Shaping a nanobody against CutA

The target is the divalent-cation tolerance protein CutA from Campylobacterota: MKVSDYCTITTTTDNQENVELITQTLLQKELAACVQTSSIESSYRWRGKIITSKEIRLDIKTKVSLFDEVKEAIEALHTYDVPEILMIKIDAASHNYLHWIDDETVKPHYTETVTDALLQKL

The starting nanobody, numbered sequentially along its chain, is: EVQLVESGGGLVQPGGSLRLSCAASGVTFGPSIMGWFRQAPGKGREFVATHFTRDDGSRTNYADSVKGRFTISRDNAGNSVYLQMNSLRAEDTAVYYCLFVPFVDDEERRIGLYWGQGTQVTVSS

Backbone model:
Amino acid sequence: MKVSDYCTITTTTDNQENVELITQTLLQKELAACVQTSSIESSYRWRGKIITSKEIRLDIKTKVSLFDEVKEAIEALHTYDVPEILMIKIDAASHNYLHWIDDETVKPHYTETVTDALLQKL
Amino acid sequence: EVQLVESGGGLVQPGGSLRLSCAASGVTFGPSIMGWFRQAPGKGREFVATHFTRDDGSRTNYADSVKGRFTISRDNAGNSVYLQMNSLRAEDTAVYYCLFVPFVDDEERRIGLYWGQGTQVTVSS
């Protein structure tokens, strides 16, 4: 187990229905161990003006190996054309927490490394 | 292969009703989200309604703009979803897309998220 195999993925949305849809999809498909939400205000430039809007930030605890699937789920379900999807790898964490992430997420598709190595020695 | 077939769109006057249907094939009945999004020309897609089914019950969600006018329901077999649209307004004009998110795929790890091809709803006097 390497700490760098784990990450937080962030996205934001402007409605609670989108939060629920993304959260339930990720948890039910075991693509994330946890989805945490927070109410935020976002300020950004849009068409020459500074816009402030209320959003909900999702912090998704999962494995780096699941990023592409999480990204595809968010893109498919999100109401923004170009949603924020950022991955932040974990530099340090408690071992029991990382074990919990492993327990609550799908195992890597590739699981038989020893067998594959033996078959490739010819 | 999972396929979604929408039907029931058409032209209707303001205040009228339509019923959309979406049938999913190539999938085993089970826990899932089914639902509807819509997209008007030149706009982003908009959430309309979802029907969430788990082993311990079901739940529905609606966009505020359609609450009290639209009703989502699901076939007991679990592979079809319906959207009853009443009191239709001009702003309901859009292509309506069916969404299917099975929670139990055929043991593959890839994302099983499926969209239909869309059915046009036009509300015009």
């Amino acid at each position: 187990m390497k700490v760098s195999d784990y990450c937080t993925i962030t996205t934001t949305t402007d409605n609670q229905e989108n939060v629920e849809l993304i959260t339930q999809t990720l948890l039910q498909k075991e693509l994330a161990a946890c989805v945490q939400t927070s109410s935020i205000e976002s300020s950004y430039r849009w068409r020459g003006k500074i816009i402030t809007s209320k959003e909900i930030r999702l912090d998704i605890k999962t494995k780096v190996s699941l990023f592409d699937e999480v990204k595809e789920a968010i893109e498919a379900l999100h109401t923004y054309d170009v949603p924020e999807i950022l991955m932040i790898k974990i530099d340090a964490a408690s071992h029991n927490y990382l074990h919990w992430i492993d327990d609550e997420t799908v195992k890597p598709h590739y699981t038989e490394t020893v067998t594959d190595a033996l078959l490739q020695k010819l | 292969e999972v396929q979604l077939v929408e039907s029931g769109g058409g032209l209707v006057q303001p205040g009228g009703s339509l019923r959309l249907s979406c049938a999913a094939s190539g999938v085993t009945f089970g826990p899932s989200i089914m639902g509807w999004f819509r997209q008007a020309p030149g706009k982003g897609r908009e959430f309309v309604a979802t029907h969430f089914t788990r082993d311990d019950g079901s739940r529905t969600n609606y966009a505020d703009s359609v609450k009290g006018r639209f009703t989502i329901s699901r076939d007991n077999a679990g592979n079809s979803v319906y959207l009853q649209m009443n009191s239709l307004r001009a702003e309901d004009t859009a292509v309506y897309y069916c969404l299917f998110v099975p929670f139990v795929d055929d043991e593959e790890r890839r994302i099983g998220l499926y969209w239909g091809q869309g059915t046009q709803v036009t509300v015009s006097s």

All structures and binding changes here are computed predictions, not measurements.

Does mutating the binder's Val101 and Ile111 to Leu gain or lose predicted affinity? It loses a great deal. In the starting design, these CDR3 residues rest against the target, Val101 on Thr25 and Ile111 on Leu31 and Glu69. The variant cannot be placed reliably. Both mutations stay hydrophobic, so shape may be at fault, though neither can be singled out. The starting sequence remains the working design.

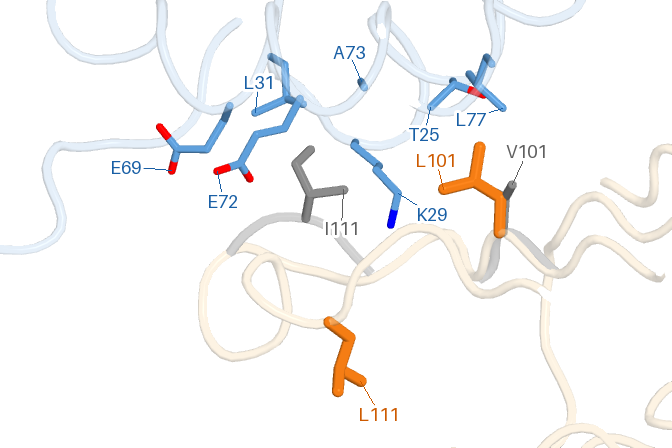
Val101 and Ile111 to Leu, overlaid on the earlier pose near target Thr25, Leu31 and Glu69, with old side chains gray, new ones orange and target residues blue. Here and below, any dashes link polar atoms that lie close in one sampled model; the text counts only contacts that most of the models share.

With Ile111 to Tyr and Leu113 to Val, is the binder expected to bind more or less tightly than the working design? About equally. Tyr111 trades the target's Leu31 and Glu69 for contact and a hydrogen bond with Glu72. Position 113, also in CDR3, keeps target Leu77 and exchanges Ala73 for Ala76. The contacts shift without evident benefit, and neither mutation is kept.

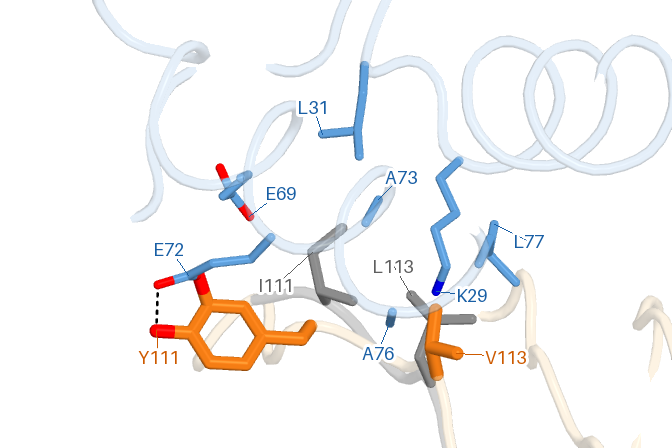
Ile111 to Tyr and Leu113 to Val, near target Leu31, Glu72, Ala76 and Leu77.

Is the Phe52 to Gly variant predicted to bind more strongly? No, it appears to bind far more weakly. This CDR2 ring lies against the target's helical Gln24 and Gln28, and without it no dependable complex emerges. Glycine probably leaves that surface uncovered and loosens the loop. Phe52 stays.

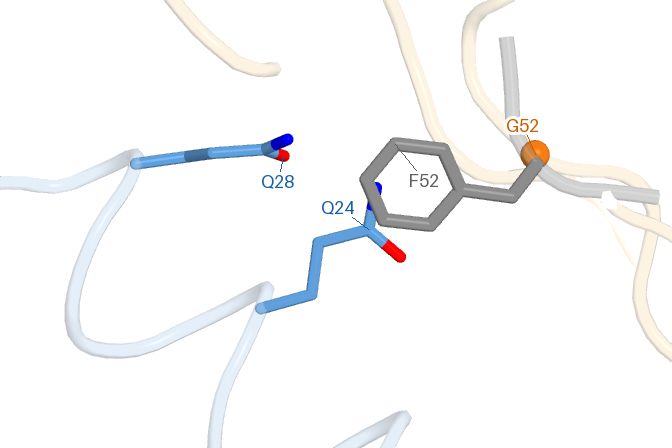
Phe52 to Gly, beside target Gln24 and Gln28.

What does Arg59 to Val do to the modelled strength of the complex? Nothing notable. Arg59, in CDR2, forms a salt bridge with target Glu20, whereas valine makes no lasting contact. The bridge seems dispensable, perhaps because water competes for both charges. The working design is unchanged.

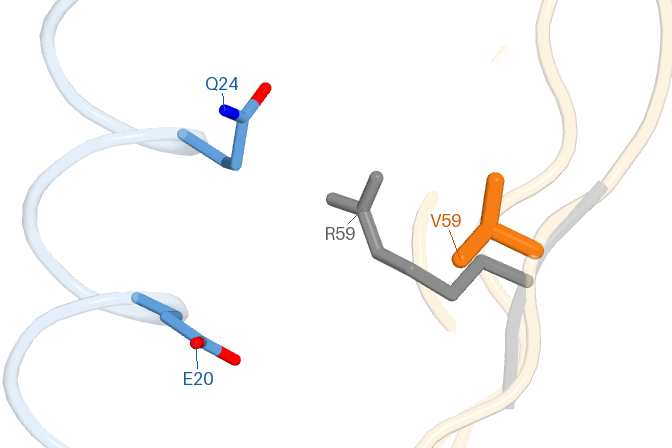
Arg59 to Val, near target Glu20 and Gln24.

Is Val104 to Gly a favourable change for predicted binding? Yes, and the variant becomes the working design. Neither residue at this CDR3 position touches the target steadily, but the binder's Arg109 gains a backbone hydrogen bond to target Lys29. Glycine allows backbone angles that valine resists, which may let the loop settle better.

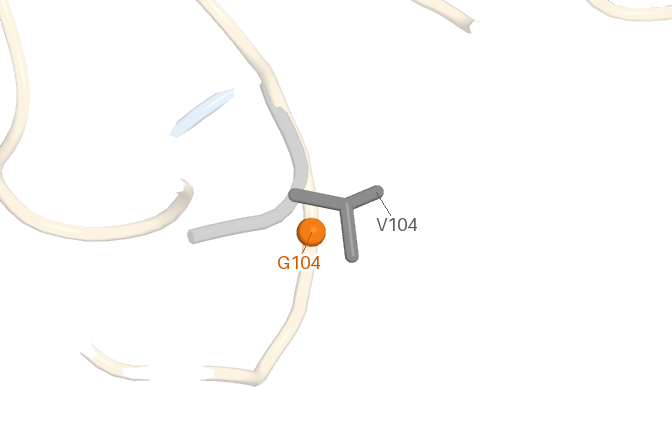
Val104 to Gly, with no target residue close enough to be drawn.

Is Ile33 to Val together with Phe52 to Leu a predicted upgrade over the working design? No, it is a large downgrade, and both are discarded. Ile33, in CDR1, contacts target Leu21, while Phe52 covers Gln24 and Gln28. With both side chains smaller, the binder finds no convincing position. Thinner coverage of the helix is a plausible cause, though the blame cannot be divided.

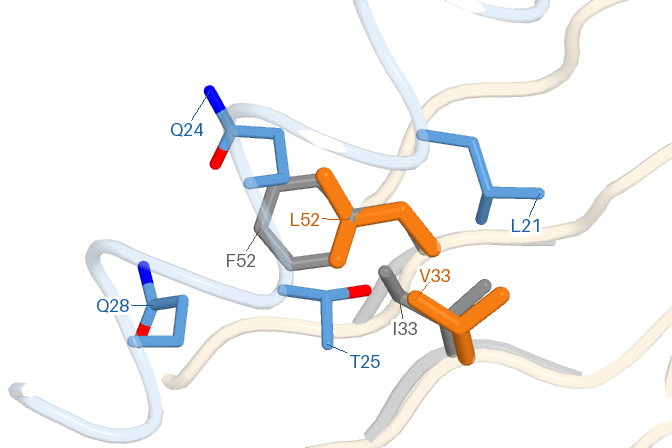
Ile33 to Val and Phe52 to Leu, near target Leu21, Gln24 and Gln28.

Does Leu99 to Phe raise or lower the computed affinity? It lowers it. Leu99, early in CDR3, touches both Leu21 and Leu77 of the target, while phenylalanine retains only Leu21. A flat, rigid ring probably fits between these leucines less well than a branched chain does. Leu99 is retained.

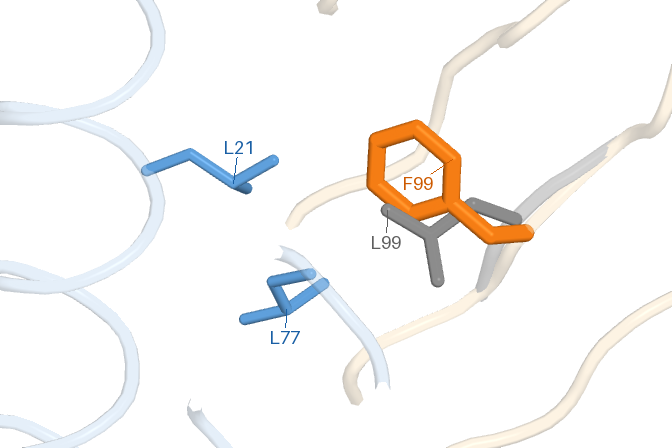
Leu99 to Phe, beside target Leu21 and Leu77.

Is binding expected to be tighter or looser with Ile111 to Tyr alone? Tighter, and the mutation joins Gly104 in the working design. Here Ile111 only grazes the target's Lys29 and Glu69, whereas tyrosine reaches its His109. The longer aromatic side chain appears to use surface that isoleucine misses. Its earlier, neutral trial included Val113 and lacked Gly104, so context may matter.

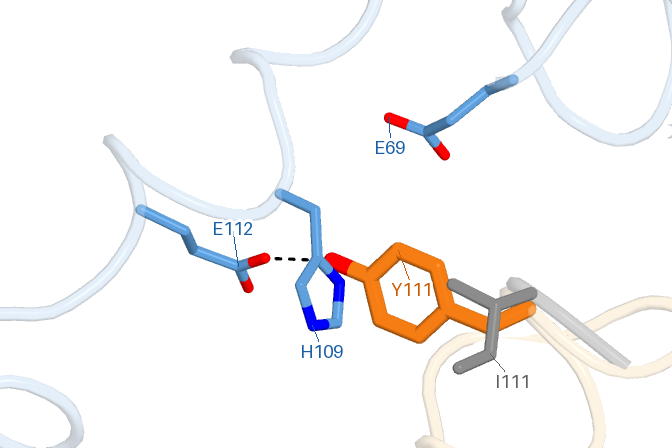
Ile111 to Tyr, near target Glu69, His109 and Glu112.

Does Leu99 to Glu give stronger predicted binding? No, it appears far weaker and is dropped. Leucine's contacts with target Leu21 and Leu77 give way to a complex that cannot be modelled with confidence. Burying a carboxylate between hydrophobic side chains would strip away its water without supplying a partner.

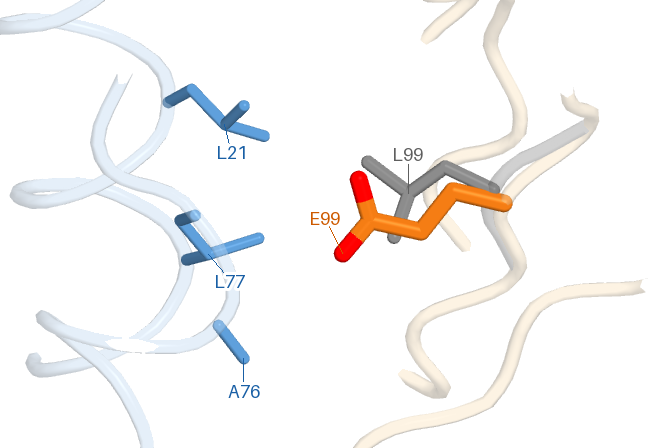
Leu99 to Glu, overlaid on the earlier pose near target Leu21, Ala76 and Leu77.

How do Arg59 to Val and Leu113 to Val together affect the modelled complex? They strengthen it, and both enter the working design. Position 59 gives up its contact and salt bridge with target Glu20, while Val113 touches Ala76 and Leu77 just as leucine does. The binder's Tyr111 gains contact with target Leu31, although Arg110 loses a bond from its own backbone to target Lys29. The loop may seat differently, but these contacts do not clearly explain the gain, and neither mutation can take sole credit.

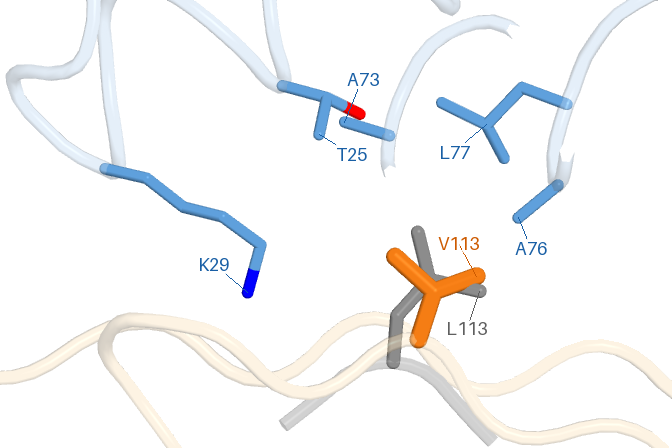
Leu113 to Val, near target Ala73, Ala76 and Leu77.

Do the predictions favour Arg110 to Lys combined with Tyr111 to Val? No, the pair is strongly unfavourable and is set aside. Arg110, in CDR3, bonds to the backbone of target Lys29, forms a salt bridge with Glu30 and lies against Val106. Lysine holds none of these, suggesting that charge alone cannot replace arginine's broad hydrogen-bonding group. Val111 keeps target Glu69 but trades Leu31 and His109 for Glu72, Ala73 and a backbone bond to Lys29. Hydrogen bonds from the binder's Asn61 to Glu20 and Arg109 to Lys29 also vanish. Either mutation could be responsible.

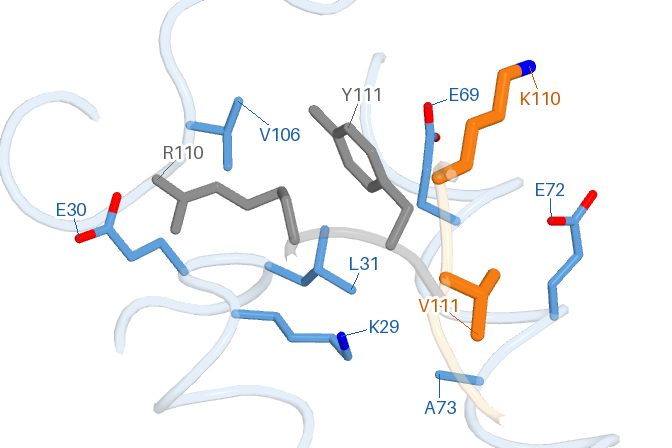
Arg110 to Lys and Tyr111 to Val, near target Lys29, Glu30, Leu31, Glu69 and Val106.

Is Phe103 to Ile a step up in predicted binding? No, it is a step down, so Phe103 stays. This CDR3 ring spans the target's Thr25, Gln28 and Lys29, while isoleucine reaches only Gln28. The binder's Phe52 also loses target Gln24, and Asn61 its bond to Glu20. The ring's breadth seems to help steady the wider interface.

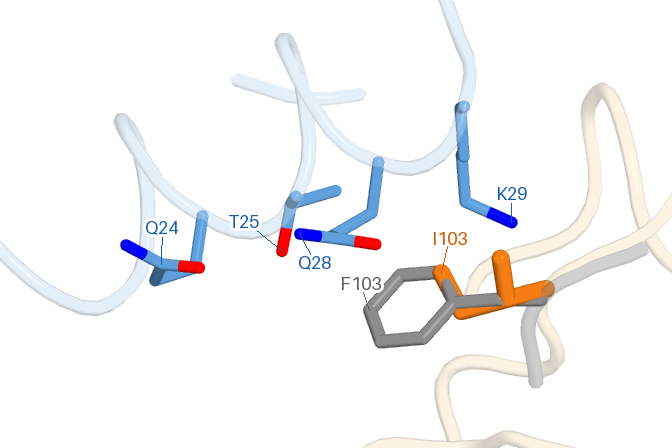
Phe103 to Ile, beside target Thr25, Gln28 and Lys29.

Does Leu99 to Trp gain or lose predicted affinity? It loses heavily and is not kept. Where leucine nestles against target Leu21 and Leu77, tryptophan yields no trustworthy arrangement. As with phenylalanine, hydrophobicity seems insufficient, and the larger ring probably crowds the site.

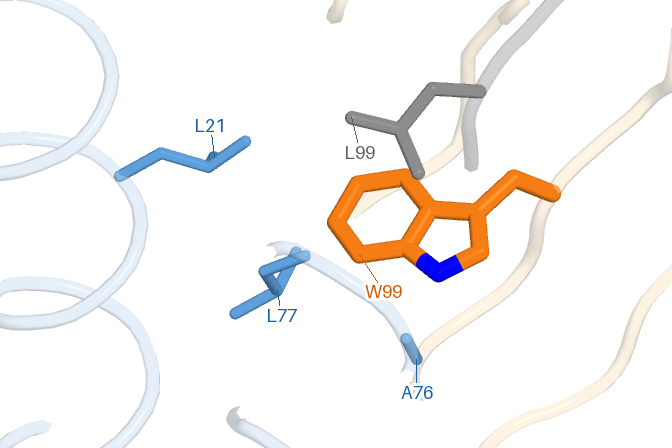
Leu99 to Trp, near target Leu21, Ala76 and Leu77.

With Val101 and Phe103 both mutated to Trp, is a tighter or looser complex expected? A much looser one, leaving the working design unchanged. Val101 sits on target Thr25, and Phe103 on Thr25, Gln28 and Lys29, but the variant has no reliable placement. Such bulky rings may not fit together against the helix, though either alone might be the problem.

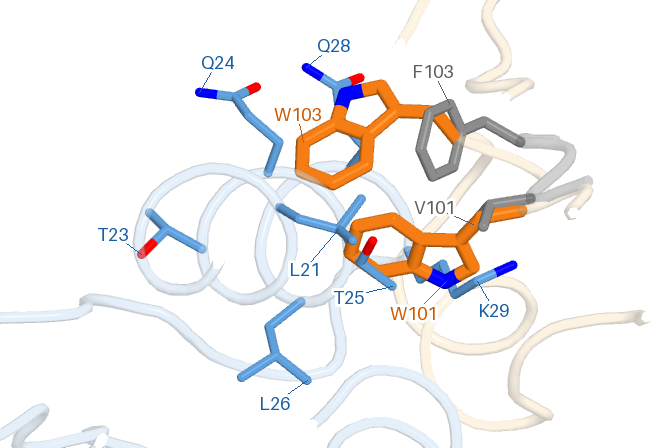
Val101 and Phe103 to Trp, overlaid on the earlier pose near target Thr25, Gln28 and Lys29.

Is the Phe103 to Asn variant predicted to bind more strongly? No, far more weakly, and it is discarded. Asparagine only brushes target Gln28, losing Thr25 and Lys29, and the binder's Arg109 and Arg110 lose their hydrogen bonds to Lys29. In CDR1, Pro31 gains a backbone bond to target Gln28 and Ile33 meets Gln24 and Thr25, without making up the loss. Even beside polar residues, a broad nonpolar face seems preferable to a small amide.

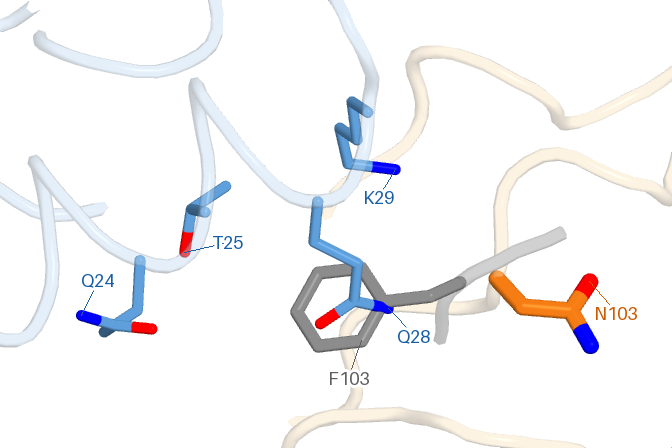
Phe103 to Asn, near target Gln24, Thr25, Gln28 and Lys29.

What do Leu99 to His and Gly112 to Arg do to the computed strength of the complex? They weaken it greatly, and neither is kept. Leu99 contacts target Leu21 and Leu77, and Gly112, in CDR3, bonds through its backbone to Lys29. The variant settles into no credible pose. Histidine may be too polar for the leucines, or arginine may crowd the loop and repel Lys29. This trial cannot separate the two.

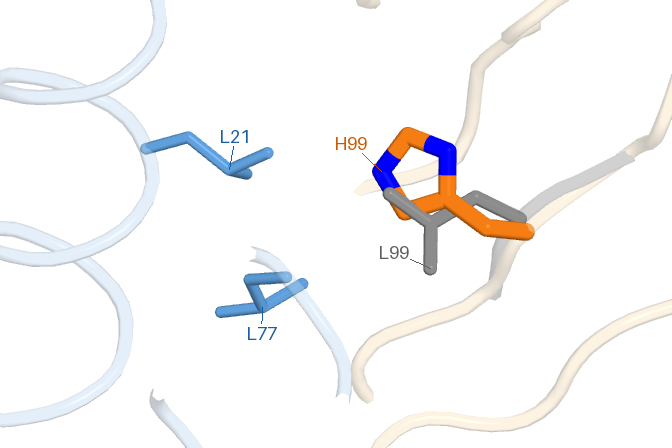
Leu99 to His, overlaid on the earlier pose beside target Leu21 and Leu77.

The best design carries Arg59 to Val, Val104 to Gly, Ile111 to Tyr and Leu113 to Val. It has a confidently modelled interface and is predicted to bind far better than the start: EVQLVESGGGLVQPGGSLRLSCAASGVTFGPSIMGWFRQAPGKGREFVATHFTRDDGSVTNYADSVKGRFTISRDNAGNSVYLQMNSLRAEDTAVYYCLFVPFGDDEERRYGVYWGQGTQVTVSS

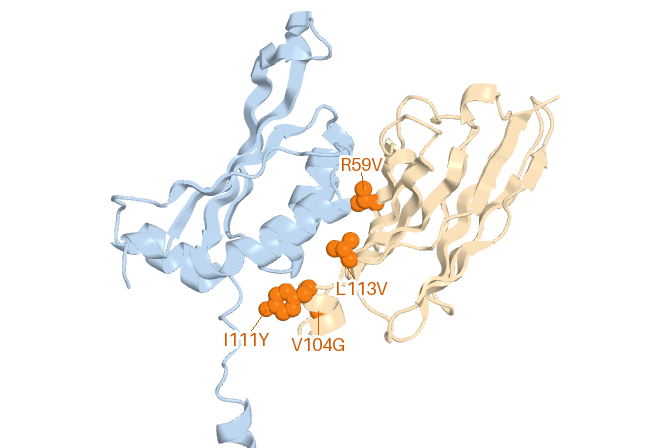
The final complex, with the target pale blue, the binder pale orange and side chains that differ from the start as orange spheres.

Against CutA, the predictions favour leucine at binder position 99 to meet target Leu21 and Leu77, and phenylalanines at 52 and 103 to cover the helix around Gln24, Thr25 and Gln28. Target Lys29 draws hydrogen bonds from the binder's Pro102, Arg109, Arg110 and Gly112, in a loop that benefits from glycine at 104. Tyrosine at 111 reaches target Leu31, Glu69 and His109. Valine serves at 113, and the salt bridge from 59 is unnecessary. The framework's Arg45 and Trp115 bond to the target backbone around Ala76, though neither is tested.

The predictions disfavour rings or negative charge at 99, removing the side chain at 52, and smaller side chains at 103. Ile33, Val101, Arg110 and Gly112 are sensible to preserve, with less certainty, because each is changed only alongside another mutation.